Scientist: The target is a T9SS type A sorting domain-containing protein from a Bacteroidales bacterium.

Target sequence: MTLETIVSYAQIPPVCGNNAFQGVDKSKCIVRVALSKVDAYKAADTWGEFVNIQGDEALSIDGLHEESSKVDIYNLQGRLLYPKADIEEVKDALPKGVYLLRQGQRTIKVAF

Starting antibody Fv, each chain numbered sequentially: VH: QVQLVQSGGGLVKPGGSLRLSCAASGFTISDDYMSWIRQAPGKGLEWVSDIYAVEGGTEYADFVKGRLTISRDNVKNSMYLHMNSLRVEDTAVYYCARITIMDSVWGQGTLVTVSA VL: EIVMTQSPGTLSLSPGETATLSCRASQMIDDIFFAWYQQRRGQAPRLLIYGASTRATDTPDRFRGSGSGTDFILTISRLEPEDFAVYYCQYQESSSLTFGQGTKLEIK

Here is the predicted structure of the unmutated complex.
């Protein structure tokens, strides 16, 4: 397994199902959240098990500037929900949860 | 339990039109990304078109050039390929499919023959 | 645009032998979206392997996918008569699907 990074845009750490992070090495995986929310994630039950929770200034304002670029959004079962989507346009329409986001050759897990 | 059943093929002259149908059962077709794939006699598989879940759009292979149009009827739980300005090179078996990272469901295929 | 190139075009073998089929991507790809399909004569394609190496439901364990990045291999051990078919590699891009041109595995 090569999952290295999880990004969460959620202002409140989402409640995750038991299998949301199955197979993830929580001692090595980097969790990136808005800089102002790092402490909240560290204090949350499932999220707090991750050793490497980092604040990201780009996630605190409008997300990554590459986020205005198109991404493919999959659920964890591998179904394509939104191809070539603008995250800002779809994030409020997505149920809270964990998704696979693909941009070019990069695929990451993202919580909303 | 999940099935795709196709209909609507046949023989048509160049420049003609056809509509291919793909009826889904065991799932709601508007919830899924759906595809048309074709296969010319003795040749390989070639992607034609996609239609996205309810709020998504459509995409087409470059060779389509506006001649083929994908659509969906959520009441009939069916997907269509509207074929216009057909050329001899469009002769193929056309499959509808639901393809995910981990699974696929295919229709049985519908032959379209374009011949003078 | 990513092109998938399969080799050989045709492979002639006998039941009981081992087949090795290759697929090369024109650039580095994400293994998660790479798949192998089987198409028997007169049938629709069937998913065999997804994620480059994970067998799909009902895929016999004699089918093994391997490789990563640009070079992918399908190995079929102890060939059975029903394995003589055409095999396609497939890659899911942003909003399109790309198939290799196919490898025909035929009985010698």
């Amino acid at each position: 397994m090569t999952l290295e990074t999880i990004v969460s845009y959620a202002q409140i750490p989402p409640v995750c199902g038991n299998n949301a992070f199955q197979g993830v090495d929580k001692s090595k995986c980097i969790v990136r959240v808005a800089l102002s929310k790092v402490d909240a994630y560290k204090a949350a039950d499932t999220w707090g098990e991750f050793v490497n929770i980092q604040g990201d200034e780009a996630l605190s304002i409008d997300g990554l500037h590459e986020e205005s670029s198109k991404v493919d959004i999959y659920n964890l079962q591998g179904r394509l929900l939104y191809p070539k989507a603008d995250i800002e346009e779809v994030k409020d329409a997505l149920p809270k949860g964990v998704y696979l986001l693909r941009q070019g050759q990069r695929t990451i897990k993202v919580a909303f | 339990q999940v099935q795709l059943v196709q209909s609507g093929g046949g023989l048509v002259k160049p420049g003609g039109s056809l509509r291919l149908s793909c009826a889904a059962s065991g799932f709601t077709i508007s919830d899924d990304y759906m595809s048309w794939i074709r296969q010319a006699p003795g040749k390989g598989l070639e992607w034609v078109s996609d239609i996205y879940a309810v709020e998504g759009g459509t995409e087409y292979a470059d060779f389509v050039k506006g001649r083929l149009t994908i659509s969906r009827d959520n009441v009939k739980n069916s997907m269509y390929l509207h074929m216009n300005s057909l050329r001899v090179e469009d002769t193929a078996v056309y499959y509808c499919a639901r393809i995910t990272i981990m699974d696929s469901v295919w229709g049985q295929g519908t032959l379209v023959t374009v011949s003078a | 645009e990513i092109v998938m190139t399969q080799s050989p075009g045709t492979l002639s073998l006998s039941p009981g032998e081992t087949a090795t089929l290759s697929c090369r991507a024109s650039q580095m790809i994400d293994d998660i979206f790479f798949a192998w399909y089987q198409q028997r004569r007169g049938q629709a394609p069937r998913l065999l392997i997804y994620g480059a190496s994970t067998r799909a439901t009902d895929t016999p364990d004699r089918f093994r996918g391997s490789g990563s990045g640009t070079d992918f291999i399908l190995t079929i051990s102890r060939l059975e008569p029903e394995d003589f078919a055409v095999y396609y590699c497939q890659y899911q891009e942003s909003s399109s699907l790309t198939f290799g041109q196919g490898t025909k595995l035929e009985i010698k």

Colleague: Every structure and binding effect here is computed, not measured.

Scientist: Take heavy Y52K+E55Q+T100V + light S94N. Heavy Tyr52, Glu55 and Thr100 meet target Pro83, Tyr82 (faintly) and Arg79, respectively. Light Ser94 hydrogen-bonds to target Asp72 and rests against Lys84. Is this an improvement on the starting design?

Colleague: No, it's a predicted step backward. No reliable pose emerges, so the cause is unclear, and the start remains the parent.

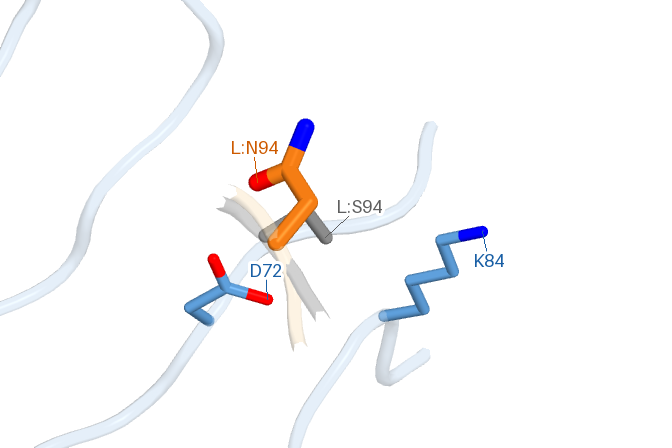
Light S94N overlaid on the parent's pose near target Asp72 and Lys84, with the old side chain gray, the new orange and the target blue. These views use one predicted model apiece and draw its polar contacts as dashes; the description keeps to bonds found in a majority of the models.

Scientist: In heavy M102Y + light S95D, heavy Met102 packs against target Gln77, and light Ser95 grazes target Lys84. True or false: this strengthens binding.

Colleague: True, predicted binding improves, making this the parent. Heavy Tyr102 covers target Gln77 and Gly78, light Asp95 forms a salt bridge with target Lys84, and the light chain gains contacts at target Gln105 and Thr107. Both the broad ring and the complementary charge may help.

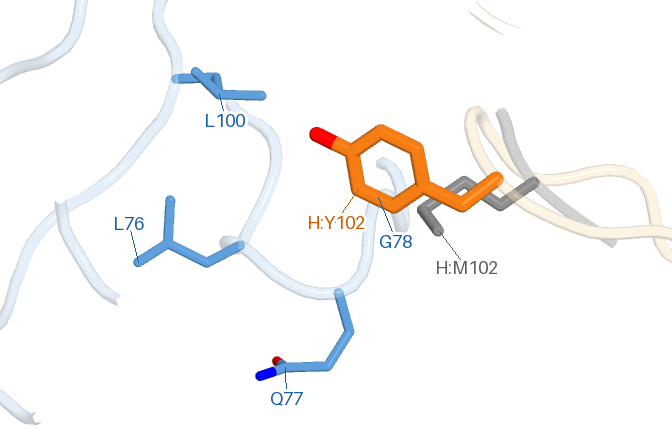
Heavy M102Y beside target Gln77 and Gly78.

Scientist: Heavy Tyr52 lies against target Leu80 and Pro83, while heavy Ala53 brushes Leu80. Can heavy Y52F+A53I out-bind the parent?

Colleague: No, it's predicted to fall short. Heavy Phe52 keeps the ring's contacts and Ile53 reaches target Leu81, but the light chain loses hydrogen bonds to target Gln105 and Asp72. The bulkier isoleucine may shift the fit.

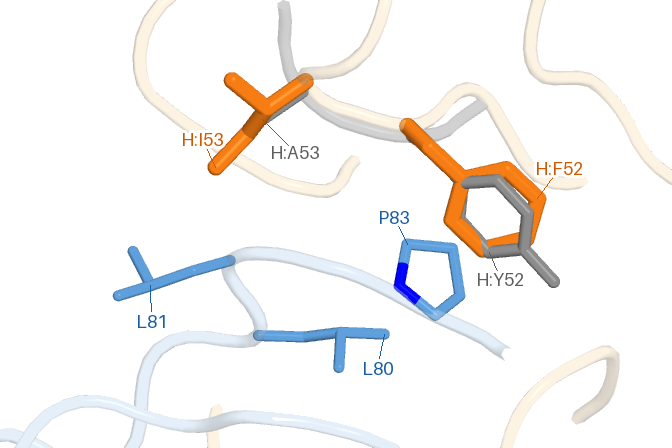
Heavy Y52F+A53I near target Leu80, Leu81 and Pro83.

Scientist: Consider heavy E55G+Y102L + light I32L+D95S. Heavy Glu55 has no steady partner, and light Ile32 skims target Thr107. Heavy Tyr102 covers target Gln77 and Gly78, and light Asp95 pairs with target Lys84. Would you expect a destabilised complex?

Colleague: Yes, it's likely destabilised. Heavy Leu102 misses target Gly78 and light Ser95 loses the salt bridge, while the other two positions contribute little. Undoing the earlier gains probably explains it.

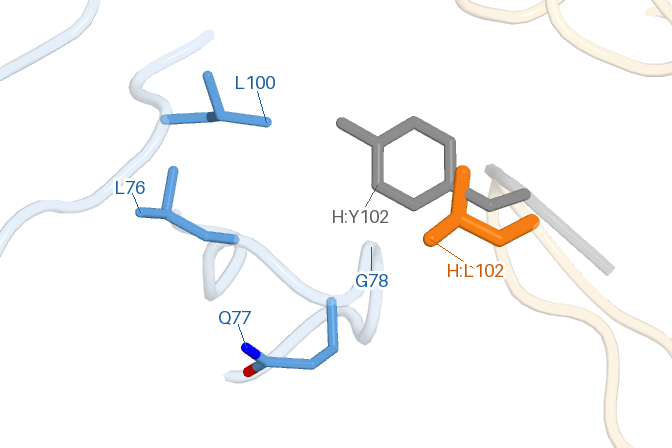
Heavy Y102L beside target Gln77 and Gly78.

Scientist: Heavy Tyr52 contacts target Leu80 and Pro83, and the light Gln92 backbone hydrogen-bonds to target Arg102. Does heavy Y52L + light Q92E strengthen or weaken the complex?

Colleague: It's predicted to weaken it greatly, leaving no trustworthy pose. Leucine may poorly replace a flat ring against proline, though the added charge could also matter.

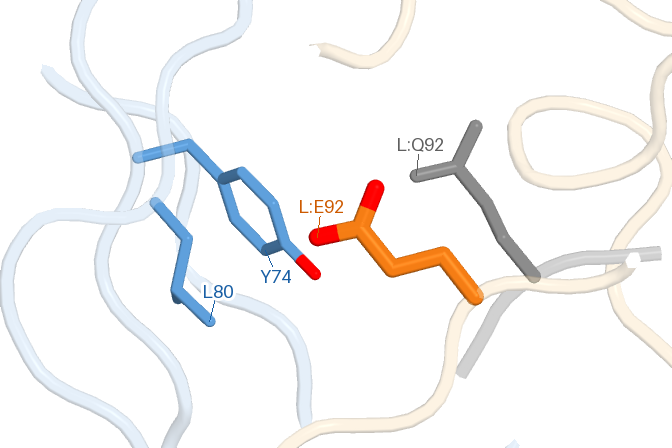
Light Q92E near target Tyr74 and Leu80.

Scientist: Heavy Tyr33 packs against target Leu80, and light Asp30 hydrogen-bonds to target Thr107. Is heavy Y33T + light D30N an improvement?

Colleague: Yes, a predicted improvement, and the new parent. Heavy Thr33 only grazes target Leu80. Light Asn30 still bonds to target Thr107 and adds packing and a hydrogen bond at Gln105, while light Phe33 reaches Thr107. Unlike a carboxylate, the amide can donate to the target's backbone, which may help, though neither substitution is isolated.

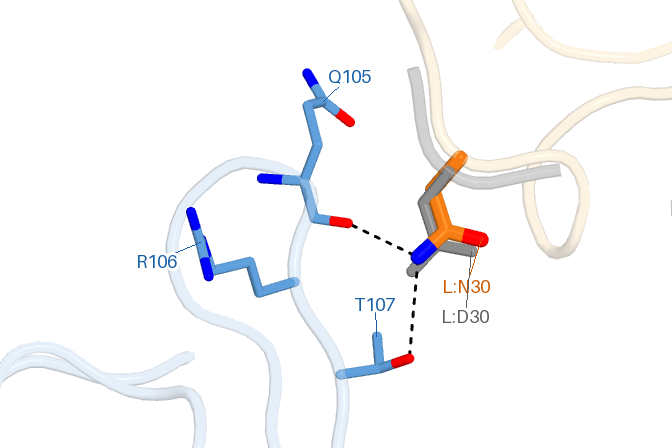
Light D30N beside target Gln105, Arg106 and Thr107.

Scientist: Now heavy Y52I + light Y91K+S94T+D95S. Heavy Tyr52 sits on target Leu80 and Pro83. Light Tyr91 hydrogen-bonds to target Arg102 and Gln105, light Ser94 to target Asp72, and light Asp95 pairs with target Lys84. True or false: binding strengthens.

Colleague: False; predicted binding gets much weaker, without a dependable pose. Losing two rings and a salt bridge while placing lysine near target Arg102 offers several possible causes.

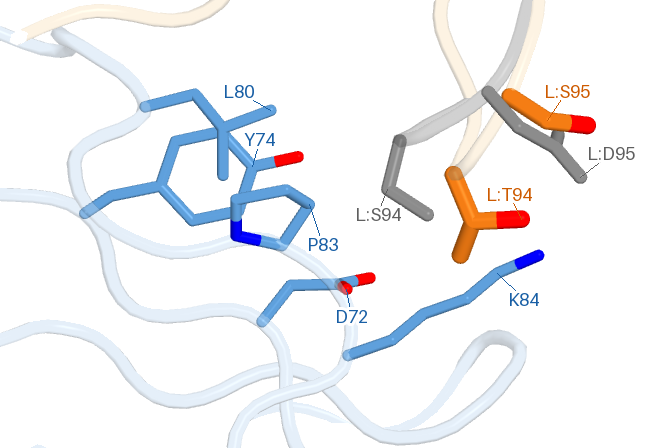
Light S94T+D95S overlaid on the parent's pose near target Asp72 and Lys84.

Scientist: Heavy Thr33 brushes target Leu80, while light Phe33 nestles against target Tyr74, Arg102 and Thr107. Can heavy T33V + light F33V out-bind the parent?

Colleague: No, it falls far short in the predictions, and its placement is uncertain. Valine may be too small to span the ring's three partners.

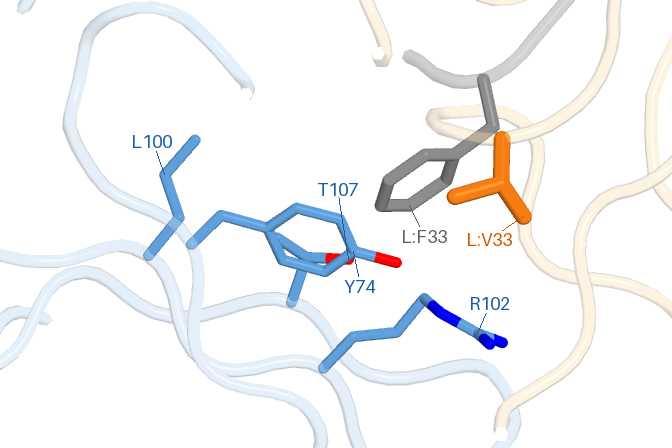
Light F33V near target Tyr74, Arg102 and Thr107.

Scientist: Heavy Y52K + light F33Y changes the rings lying on target Pro83 and Tyr74, respectively. Would you expect destabilisation?

Colleague: Yes, severe destabilisation is predicted, with no convincing pose. Lysine puts charge against a nonpolar patch, so we can't tell whether tyrosine's extra hydroxyl also hurts.

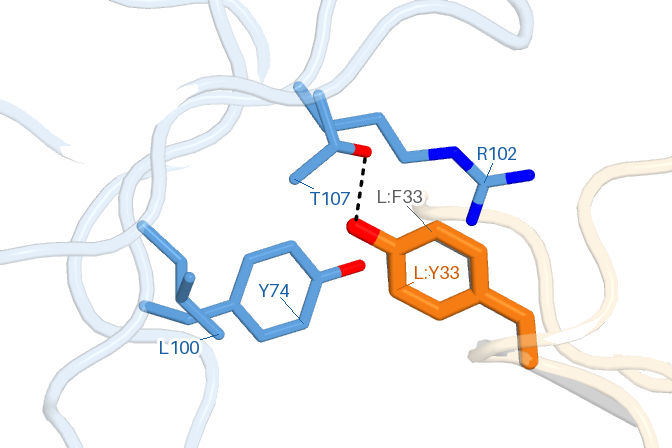
Light F33Y near target Tyr74, Arg102 and Thr107.

Scientist: Heavy Asp32 forms a salt bridge with target Arg79, and light Phe33 has its three partners. Does heavy D32E + light F33L strengthen or weaken the complex?

Colleague: It weakens it sharply in the predictions, and the pose is unresolved. Glutamate preserves the charge, so losing the ring seems the likelier cause.

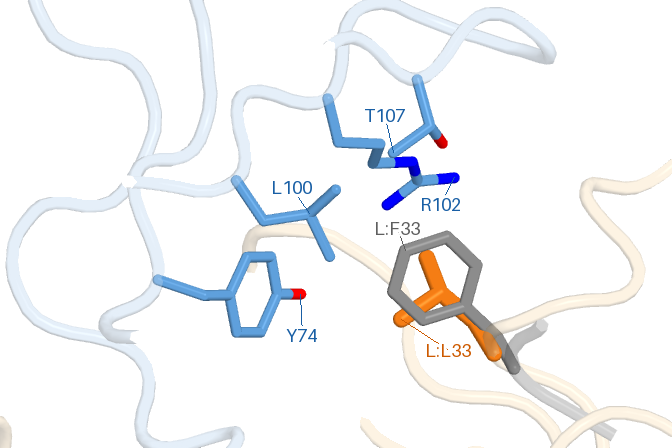
Light F33L near target Tyr74, Arg102 and Thr107.

Scientist: Take heavy D32R+Y102P + light Y91W+S94N. Heavy Asp32 pairs with target Arg79, and heavy Tyr102 covers target Gln77 and Gly78. Light Tyr91 bonds to target Arg102 and Gln105, and light Ser94 to target Asp72. Is it an improvement?

Colleague: No, it's a large predicted step backward, with no credible pose. Arginine could repel target Arg79, proline could distort CDR-H3, and tryptophan lacks tyrosine's hydrogen-bonding hydroxyl.

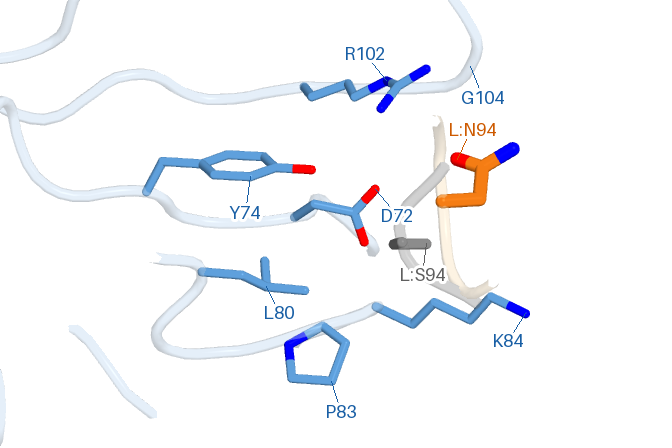
Light S94N overlaid on the parent's pose near target Asp72 and Lys84.

Scientist: Heavy Tyr52 touches target Leu80 and Pro83, and light Phe33 touches target Tyr74, Arg102 and Thr107. True or false: heavy Y52H + light F33M strengthens binding.

Colleague: False; predicted binding is far weaker. Heavy His52 loses target Leu80, and light Met33 loses target Thr107. CDR-L1 gains contacts, but CDR-L3 lets go of target Gln105. Both replacements may cover their patches less fully.

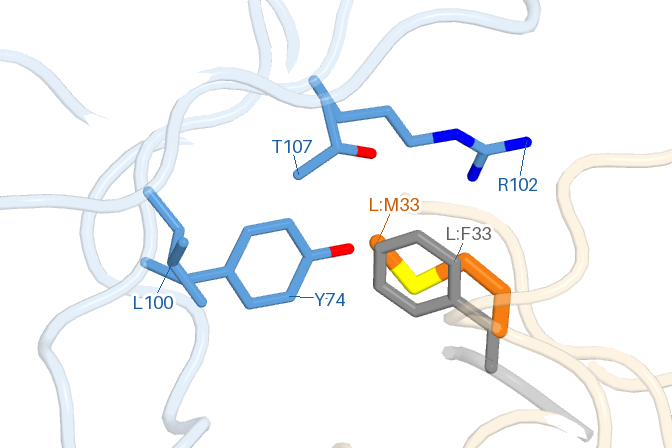
Light F33M beside target Tyr74, Arg102 and Thr107.

Scientist: Heavy Y52F + light Q92L alters the ring on target Leu80 and Pro83 and the residue whose backbone bonds to target Arg102. Can it out-bind the parent?

Colleague: No, it's a predicted tie, so the parent stays. Both positions keep their contacts, though light-chain hydrogen bonds to target Thr107 and Gln105 drop out. The hydroxyl seems dispensable, and a backbone bond needn't depend on glutamine.

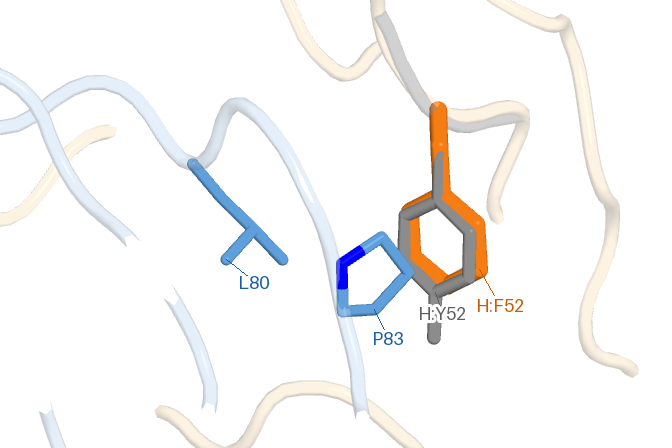
Heavy Y52F against target Leu80 and Pro83.

Scientist: Heavy D32E+Y52F+T100A + light Q92L includes that same pair. Heavy Asp32 pairs with target Arg79, and heavy Thr100 packs against target Gly78 and Arg79. Would you expect destabilisation?

Colleague: No, the complex is likely stabilised, and this becomes the parent. Heavy Glu32 keeps the salt bridge, and Ala100 still touches target Arg79. Heavy Thr33 and Ala53 settle against target Leu80 and Leu81, though some light-chain contacts go. Since the pair alone tied, heavy D32E, T100A or both probably supply the gain, perhaps by seating the heavy chain more closely.

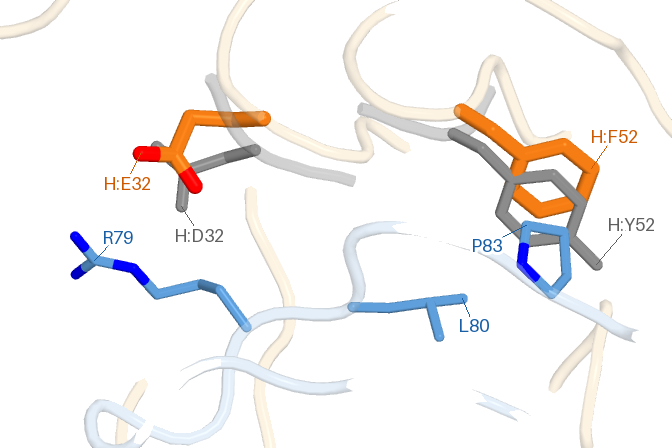
Heavy D32E+Y52F near target Arg79, Leu80 and Pro83.

Scientist: Heavy Glu32 pairs with target Arg79. Heavy Ile101 packs against target Tyr74 and Gly78, with a backbone-to-backbone hydrogen bond to Gly78. Does heavy E32Q+I101Q strengthen or weaken the complex?

Colleague: It's predicted to weaken it substantially, and no pose is reliable. Removing the charge and making a hydrophobic contact polar could each be costly.

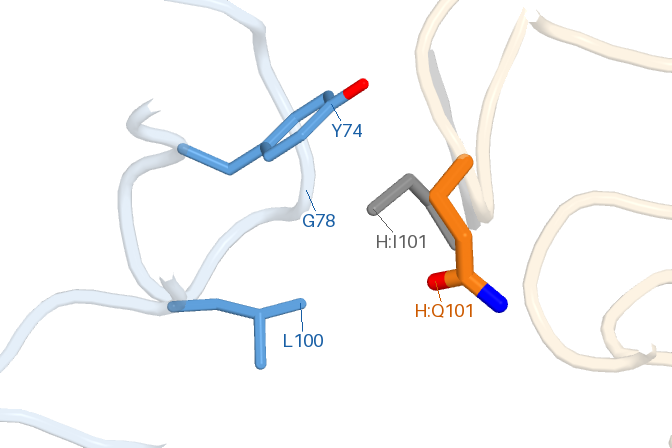
Heavy I101Q overlaid on the parent's pose near target Tyr74 and Gly78.

Scientist: In heavy E32P+I101F+D103A + light E93D, heavy Glu32 and Ile101 start with those same contacts. Heavy Asp103 skims target Arg79, and light Glu93 skims target Tyr74 and Arg102. Is it an improvement?

Colleague: No, predicted binding drops steeply, with no dependable placement. Two acids near target Arg79 disappear, and phenylalanine may not fit isoleucine's space.

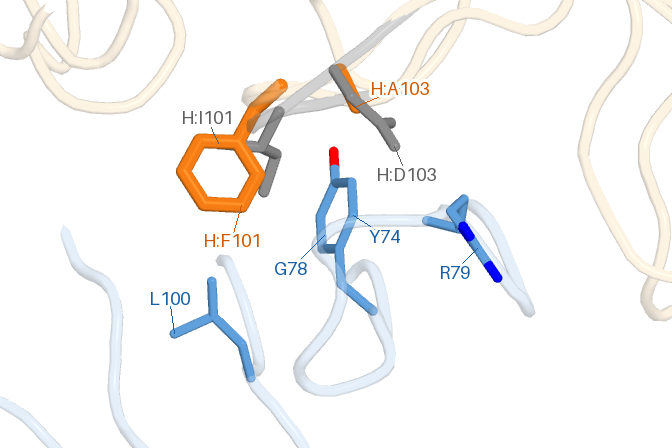
Heavy I101F+D103A overlaid on the parent's pose near target Tyr74, Gly78 and Arg79.

Scientist: Which design comes out best overall?

Colleague: The one carrying heavy D32E+Y33T+Y52F+T100A+M102Y + light D30N+Q92L+S95D. It's predicted to bind far better than the start, with moderate confidence in its interface.

Its sequence: VH: QVQLVQSGGGLVKPGGSLRLSCAASGFTISDETMSWIRQAPGKGLEWVSDIFAVEGGTEYADFVKGRLTISRDNVKNSMYLHMNSLRVEDTAVYYCARIAIYDSVWGQGTLVTVSA VL: EIVMTQSPGTLSLSPGETATLSCRASQMINDIFFAWYQQRRGQAPRLLIYGASTRATDTPDRFRGSGSGTDFILTISRLEPEDFAVYYCQYLESDSLTFGQGTKLEIK

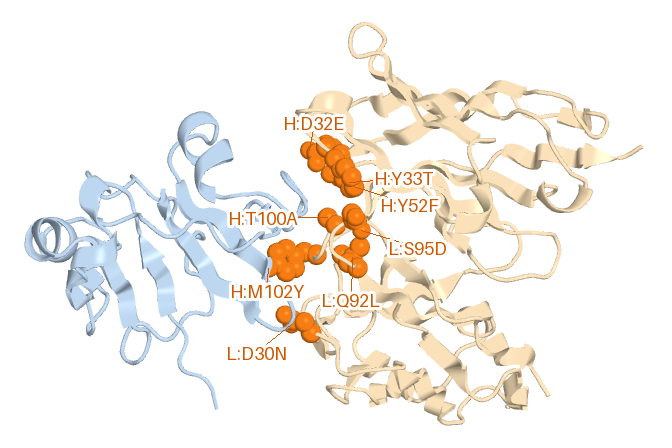
The final complex, with the target pale blue, the binder pale orange and changed side chains as orange spheres.

Scientist: What does this target want from a binder?

Colleague: The predictions favor acids at heavy 32 and light 95, facing target Arg79 and Lys84. They favor aromatic rings at heavy 52 on target Leu80 and Pro83, at heavy 102 on target Gln77 and Gly78, and at light 33, specifically phenylalanine, on target Tyr74, Arg102 and Thr107. Heavy Ile101 supplies hydrophobic packing against target Tyr74, and small residues suit heavy 33, 53 and 100. Light Asn30, Tyr91 and Ser94 provide hydrogen bonds to target Gln105, Arg102 and Asp72, respectively.

They disfavor removing those acids, trading those rings for aliphatic or more polar side chains, and adding positive charge near the target's arginines. Because substitutions always came in groups, each single-position preference remains an inference.